Interviewer: The target is a bacterial sigma-70 family RNA polymerase sigma factor, possibly just one domain of it: MNKKQLFEQFITNKDNLDQAFRFAFTYTKNQQDAEDVVSESVIKALRSIHKLKNTQYLKTWFYKIIINTALTQLEKNKKVVVTDYETLDDLQSISDDYSNISFTQMIQHLDENYRVIIVLRFFERLQIKEISQLLDLNENTVKTRLYRALELLKIDMEEVDV

The starting minibinder is: EESEEEVDKAIFSVLKALVDPLASSKDKEPSEPQWNIAEKLAIRLIKGGDPEILEMALEKLVYLEKLRKKLQ

A model of the two together, with the target as the first chain:
């Protein structure tokens, strides 16, 4: 099976597509922007899949495309990023679907840097070395951010669980 | 190097694989993000200008819209 067919099978699996969306959402914090990032990333991946040398790394390779696409979008949107989606309308949209309390909602209090590391480590199951390469951070920085992210998450979880 | 025509065919293959199972799945609804991602891929194909792919992409887009109305 060629590389393009492997990517098509990967991304058309609905769990994988949903995971890609949730990952993009950790950067964009906006559903429509995350959908734009994923669709653009799929197109970019299909254009460049021939460059992937080892298909074992298909998922992390694609996620790097998502990260780069999301960061480019965030730079374009800097003047509008922190506006109306913090309103009650955003909260009502989330609360209308109890069955879909998402991984994203559990970590939404975290700053982007911490949120991304939690997603990569626990949702995507990347090792510290892989996260370091993906984010262009040294491993010690990744470890430090991971521990800080876990501490912040524990504080939030204590308010919910206890 | 992949031509834009080959890229467009691959995008349509992804779109078709996302949309066609929806016709047979009465008990599972795609999430709204999945609908919107498929819709964006279809729109990309329509703007790409290949006449054969444009008609097929438009058919998938219309079908997605009909499914959305049934579920709402």
């Amino acid at each position: 099976m060629n590389k393009k067919q492997l990517f098509e099978q990967f991304i058309t699996n609905k769990d994988n597509l949903d995971q890609a969306f949730r990952f993009a959402f950790t950067y964009t914090k906006n559903q429509q922007d995350a959908e734009d990032v994923v669709s653009e990333s799929v197109i970019k991946a299909l254009r460049s899949i021939h460059k992937l040398k080892n298909t074992q790394y298909l998922k992390t390779w694609f996620y790097k495309i998502i990260i780069n696409t999301a960061l480019t979008q965030l730079e374009k949107n800097k003047k509008v990023v922190v506006t109306d989606y913090e309103t009650l309308d955003d909260l009502q949209s989330i609360s209308d679907d109890y069955s879909n309390i998402s991984f994203t909602q559990m970590i939404q209090h975290l700053d982007e840097n911490y949120r991304v590391i939690i997603v990569l480590r626990f949702f995507e199951r990347l090792q510290i070395k892989e996260i370091s390469q993906l984010l262009d951070l040294n491993e010690n920085t990744v470890k430090t951010r991971l521990y800080r992210a876990l501490e912040l998450l524990k504080i939030d979880m204590e308010e919910v669980d206890v | 190097e992949e031509s834009e025509e080959e890229v467009d065919k691959a995008i349509f293959s992804v779109l078709k694989a996302l949309v066609d199972p929806l016709a047979s799945s009465k008990d599972k609804e795609p999430s709204e993000p999945q609908w919107n991602i498929a819709e964006k891929l279809a729109i990309r194909l329509i703007k790409g200008g290949d006449p054969e792919i444009l008609e097929m992409a438009l058919e998938k887009l219309v079908y997605l819209e009909k499914l959305r109305k049934k579920l709402q």

Designer: Every structure and outcome here is a model's prediction, with nothing measured at the bench.

Interviewer: Are E4R and P33N together likely to harm binding?

Designer: Yes, likely harmful, so the starting design remains the incumbent. The binder's E4 forms a salt bridge with target R47, and P33 rests against target F21 and E35. Arginine could repel R47, and asparagine is a polar partner for an aromatic ring, but the model cannot place this design reliably, so both explanations are guesses.

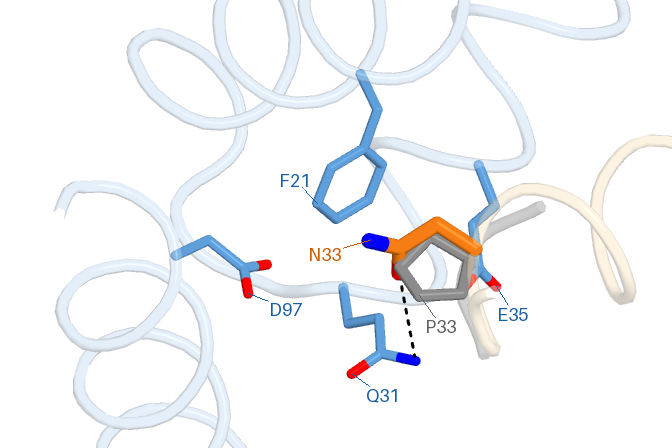
P33N near target F21, Q31 and E35, with the old side chain gray, the new one orange and target residues blue. These views use one predicted model apiece and draw its polar contacts as dashes; some don't hold up in repeat predictions, and the text doesn't count them.

Interviewer: Will the target be bound less tightly after P21V and K40R?

Designer: No, far more tightly in the prediction, and this becomes the incumbent. In helix 1, V21 reaches target K14, where proline had no steady contact. In helix 2, R40 keeps lysine's salt bridge to target D36 and adds E35, plausibly because its broad charged end can span neighboring acids. The binder's S25 and Q34 also gain hydrogen bonds to target K14 and D18, respectively. The mutations share the credit.

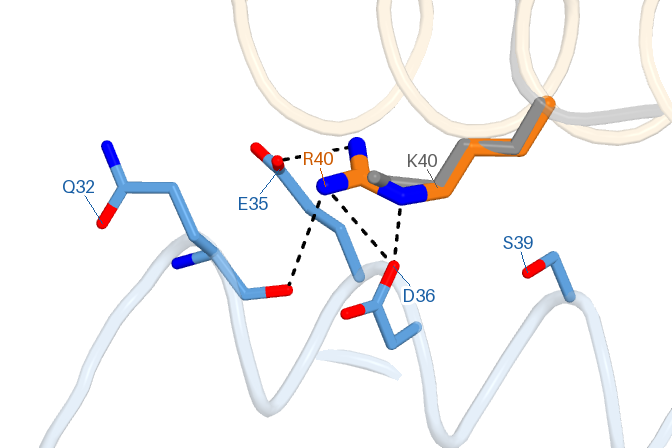
K40R beside target E35, D36 and S39.

Interviewer: E1H with P30R: good idea or bad idea for binding?

Designer: Bad idea; predicted binding drops sharply. Position 1 has no steady contact either way, and R30, in a loop, only grazes target D18. Meanwhile the binder's V21 and Q34 lose their packing against target K14, and S31 loses its hydrogen bond to target D18. The rigid proline may be shaping that loop.

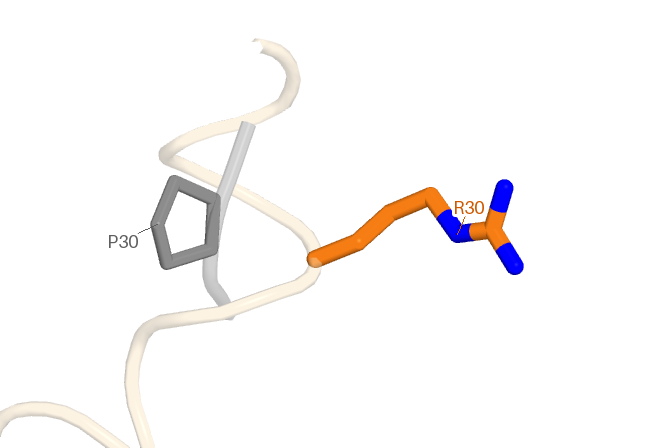
P30R, with the old binder laid onto the new pose and no target residue close enough to draw.

Interviewer: Any binding benefit from I11L, L41Y and R44A?

Designer: None. They are a large predicted liability. The binder's I11, L41 and R44 all touch target I43, with I11 also meeting L46, and L41 meeting S39 and V42. Changing branching, adding a bulky ring and removing a long side chain could spoil the fit to this hydrophobic patch, though no dependable pose emerges to show how.

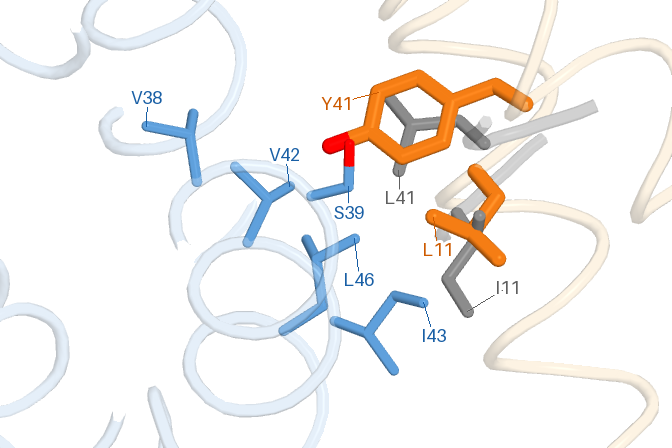
L41Y and I11L by target S39, V42, I43 and L46.

Interviewer: With S31A and P33I, is binding tightened or loosened?

Designer: Loosened greatly, by the look of the prediction. Alanine lacks the hydroxyl that binder S31 uses to hydrogen-bond with target D18. I33 still meets target F21, as proline does, yet binder L18 loses target L17, and V21 and S25 lose target K14. That suggests a disturbance spreading beyond the mutated sites.

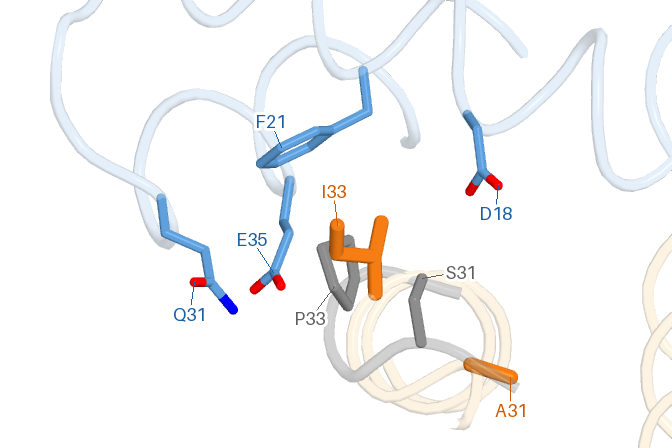
P33I and S31A near target D18 and F21.

Interviewer: So if I introduce E2L and P33L, does binding go down?

Designer: Yes, it is predicted to drop steeply. Position 2 trades a salt bridge with target K4 for packing against R47 and H50, while L33 reaches target L17 and D18 as well as F21. But the pose shifts, and binder L18, V21 and S25 lose the same contacts as in the previous design. Proline may matter for setting the start of helix 2.

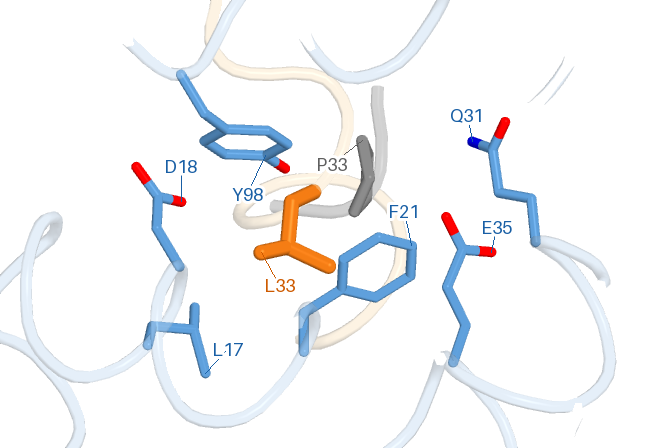
P33L among target L17, D18 and F21.

Interviewer: Are E2I, S25E and E29K likely to be harmful to binding?

Designer: No, likely beneficial, and all three enter the incumbent. I2 gives up the salt bridge to target K4 and lies against R47 and H50. Leucine made the same exchange in a losing design, so those contacts guarantee nothing. In the loop, E25 turns serine's hydrogen bond with target K14 into a salt bridge, a good match of charges. Position 29 has no steady contact before or after. Individual contributions are unresolved.

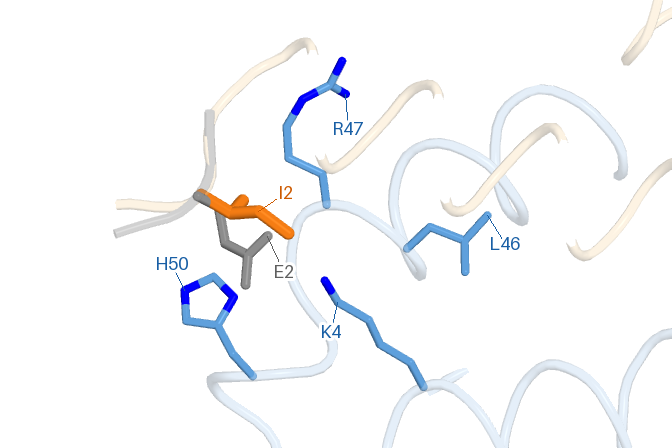
E2I near target K4, R47 and H50.

Interviewer: Will the target be bound less tightly after P30R, Q34F and R44H?

Designer: Yes, much less tightly, the model predicts, and it finds no trustworthy pose. The binder's Q34, in helix 2, hydrogen-bonds to target D18 and the backbone of K14, which a phenylalanine side chain cannot do. Binder P30 only brushes target K14. Histidine could ease the repulsion between binder R44 and target R47, but no benefit shows here.

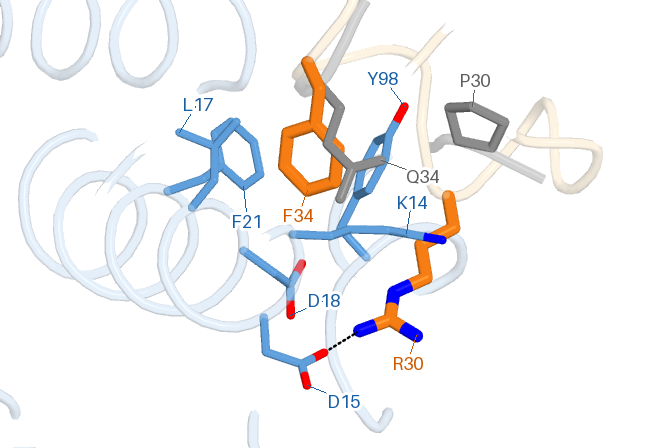
Q34F and P30R near target K14, L17 and D18.

Interviewer: P30R and Q34F with L45A: good idea or bad idea?

Designer: Bad idea; expected binding falls heavily, again with an uncertain pose. The binder's L45 has no steady target contact to lose. Suspicion falls on the shared pair, which removes the loop proline and glutamine's hydrogen-bonding amide.

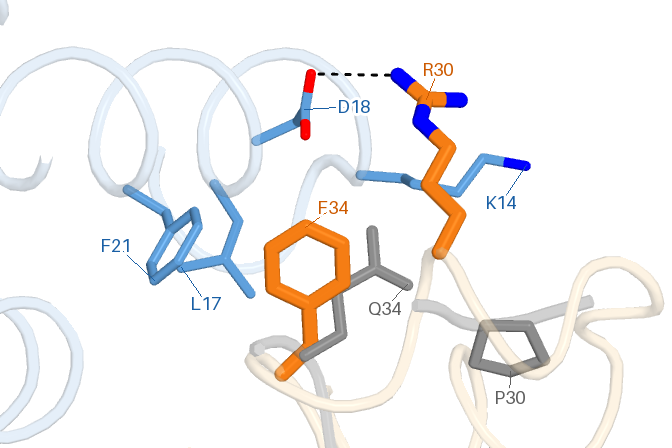
Q34F and P30R beside target K14, L17, D18 and F21.

Interviewer: Any binding benefit from just P30R and Q34F?

Designer: None. The pair is a large predicted liability even without R44H or L45A. F34 still lies against target K14, L17 and D18, but the hydrogen bonds are gone, and R30 hardly reaches D18. Binder L18, V21 and S31 lose contacts too. Covering the same surface apparently cannot replace the polar fit.

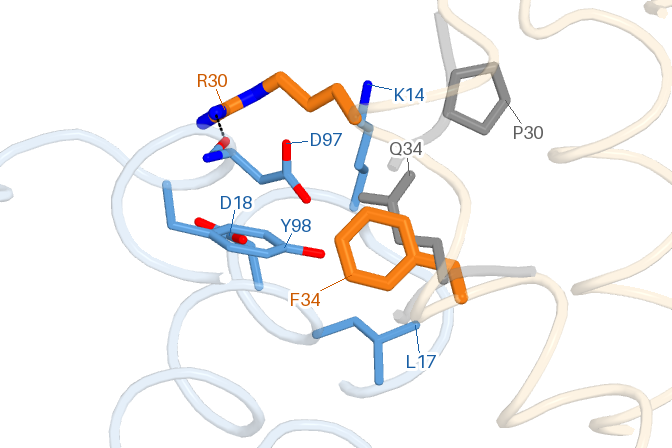
Q34F and P30R with target K14, L17, D18 and D97.

Interviewer: With Q34F and R44H, is binding tightened or loosened?

Designer: Loosened considerably, going by the model, even with binder P30 intact. F34 touches target K14 and L17 without hydrogen bonds. H44 keeps contact with target I43 and avoids the like-charge pairing with R47, but the pose shifts, taking binder I2 off R47 and A17 off target E8. Q34F is the recurring suspect, though it is not isolated.

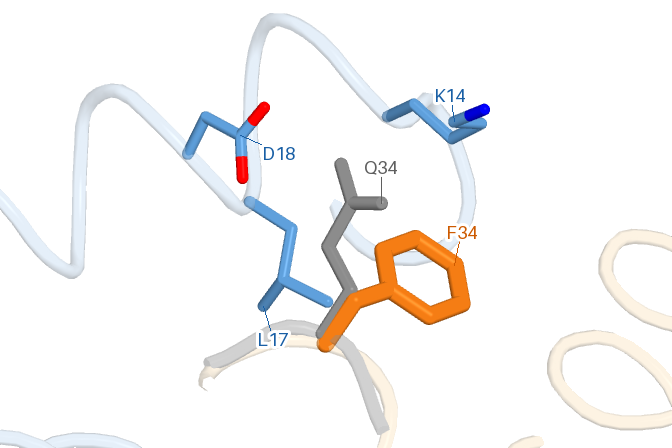
Q34F beside target K14, L17 and D18.

Interviewer: If I introduce V7L and A17H, does binding go down?

Designer: No, it is predicted to go up, making this the incumbent. Both sit in helix 1. Valine touches only target R47, whereas the longer leucine also reaches hydrophobic I43 and L46. Histidine keeps alanine's packing against target E8 and T12 and adds hydrogen bonds to both. The binder's K28 gains a backbone hydrogen bond with target K14, while I2, V14 and L41 shed some packing. Either mutation, or both, could explain the gain.

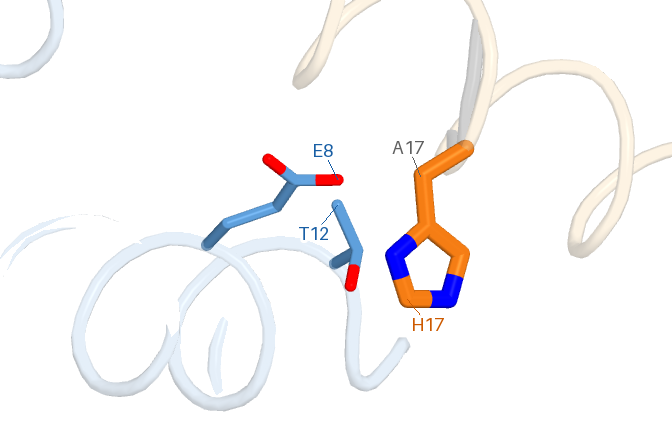
A17H next to target E8 and T12.

Interviewer: On this incumbent, are P30R and Q34F likely to be harmful?

Designer: Yes, likely harmful, though by a smaller margin than before. F34 meets target L17 and D18 but loses K14 and glutamine's hydrogen bonds. R30 makes only a glancing contact with target D97. Binder K28 also lets go of target K14, and I37 of target L17, so the changes in helix 1 do not seem to rescue this region.

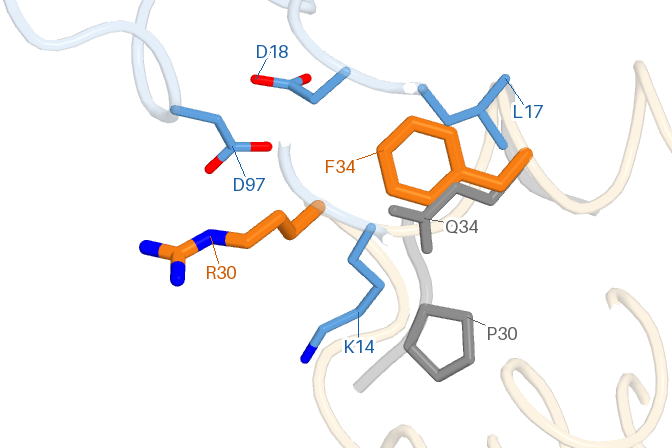
Q34F and P30R near target K14, L17, D18 and D97.

Interviewer: Will the target be bound less tightly after P33T, Q34F and M56Q?

Designer: Yes, far less tightly, as modelled. T33 keeps touching target F21, but F34 again forfeits the hydrogen bonds to target K14 and D18. The pose shifts, and binder L18, K28 and I37 lose contacts. Position 56, in helix 3, has no steady target contact either way, so the contacts say nothing about its role.

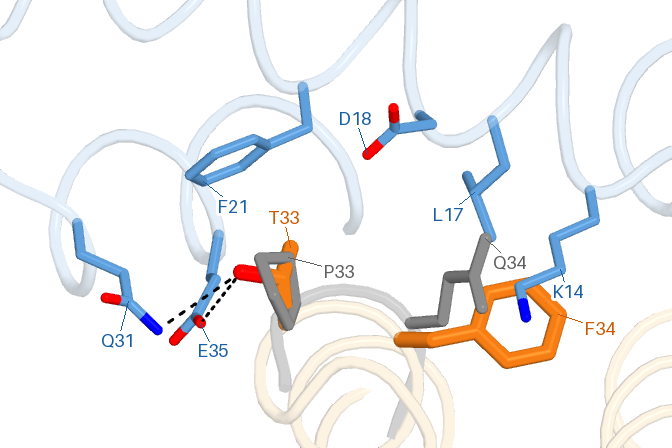
Q34F and P33T by target K14, L17, D18 and F21.

Interviewer: S13D, P30R and P33T: good idea or bad idea for binding?

Designer: Bad idea; computed affinity falls sharply. In helix 1, S13 hydrogen-bonds to target E8, whereas aspartate sets a negative charge beside that acid. R30 likewise brings a positive charge up against target K14. T33 touches target Q31 as well as F21, but that probably counts for little against the repulsion.

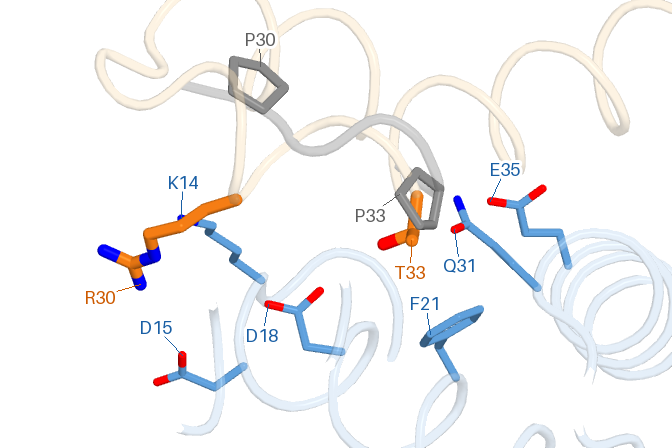
P33T and P30R near target K14, F21 and Q31.

Interviewer: Any binding benefit from only S13D and P30R?

Designer: None. The predicted loss is still large without P33T. D13 again faces target E8 with a like charge. R30 now has no steady contact, so repulsion from target K14 cannot be a general explanation for it. Binder K28 and Q34 still lose contacts with K14, which fits the idea of an unsettled loop.

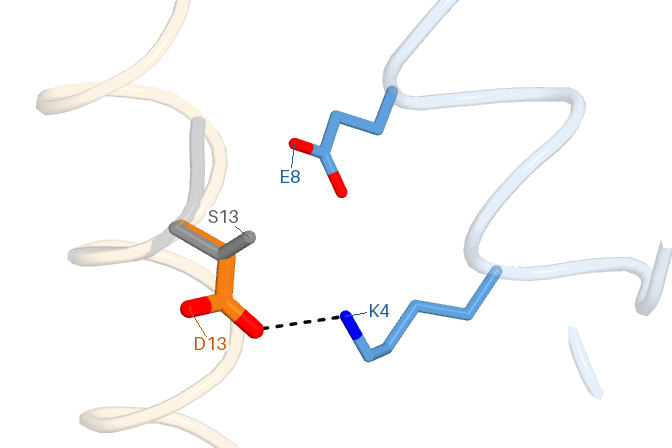
S13D near target K4 and E8, with the old binder laid onto the new pose.

Interviewer: With P30R, Q34F and E39R, is binding tightened or loosened?

Designer: Loosened, by the look of the model, much as with the pair alone. Binder positions 30 and 39 have no steady target contact before or after. F34 keeps target L17 and D18 without hydrogen bonding, and binder V21, K28 and position 34 all lose target K14. Reversing the charge at 39 offers no evident rescue.

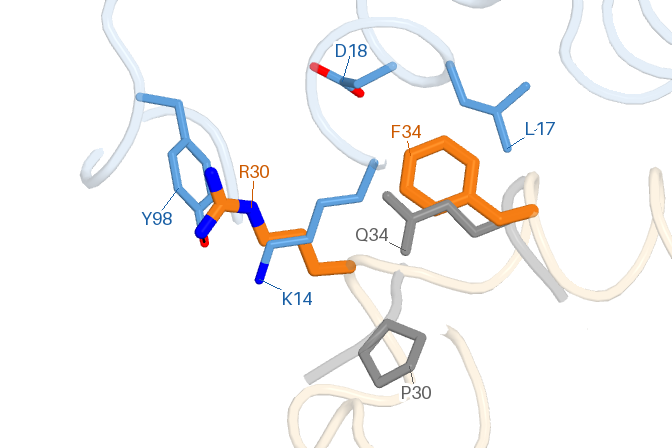
Q34F and P30R beside target K14, L17 and D18.

Interviewer: So if I introduce A10E and V21F, does binding go down?

Designer: Yes, it is expected to drop a long way. Locally, both helix 1 mutations look reasonable: E10 keeps alanine's contact with target L46 and adds a salt bridge to K4, and F21 meets target K14 as valine does. However, binder H17 loses its hydrogen bond to target T12, L18 loses target L17, and K28 loses target K14. The larger side chains may keep the helix from seating properly.

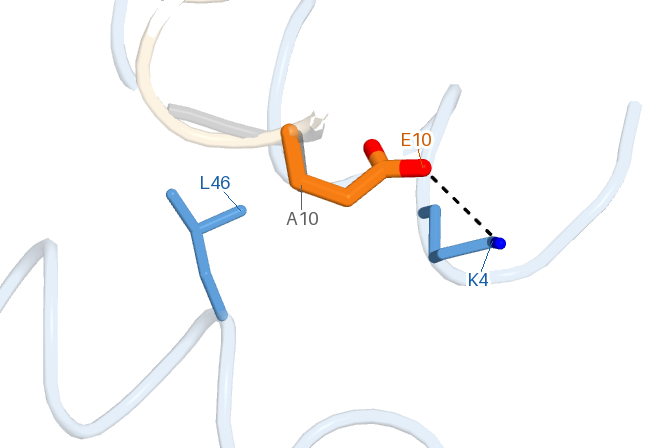
A10E near target K4 and L46.

Interviewer: Which design comes out best overall?

Designer: The one carrying E2I, V7L, A17H, P21V, S25E, E29K and K40R. It is predicted to bind far better than the start, with a confidently modelled interface.

Its sequence is: EISEEELDKAIFSVLKHLVDVLASEKDKKPSEPQWNIAERLAIRLIKGGDPEILEMALEKLVYLEKLRKKLQ

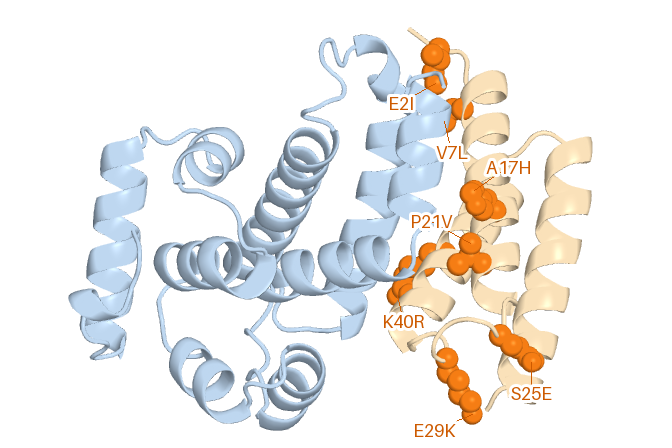
The final complex, with the target pale blue, the binder pale orange and side chains that differ from the start as orange spheres.

Interviewer: What does this target want from a binder?

Designer: The predictions favor aliphatic side chains at binder positions 7, 11 and 41 over the target's I43 and L46 patch, and at 14, 18 and 37 along the stretch from target L46 to L17 and V38. They favor compact A10 and V21, the latter against target K14.

Around that packing, they favor matched polar groups: binder S13 and H17 for target E8, with H17 also serving T12; S31 and Q34 for target D18, with Q34 also holding the backbone of K14; R40 for target E35 and D36, with N36 assisting at E35; and E4 for target R47. The salt bridge from binder E25 does not persist in the final model, so it is a less certain requirement.

They disfavor replacing the binder's P30 or P33, or putting an aromatic at 34, an acid at 13, or extra bulk at 10 and 21 together. Mutations always come in groups here, so these preferences are inferences, but a new contact repeatedly fails to pay when established ones nearby are lost.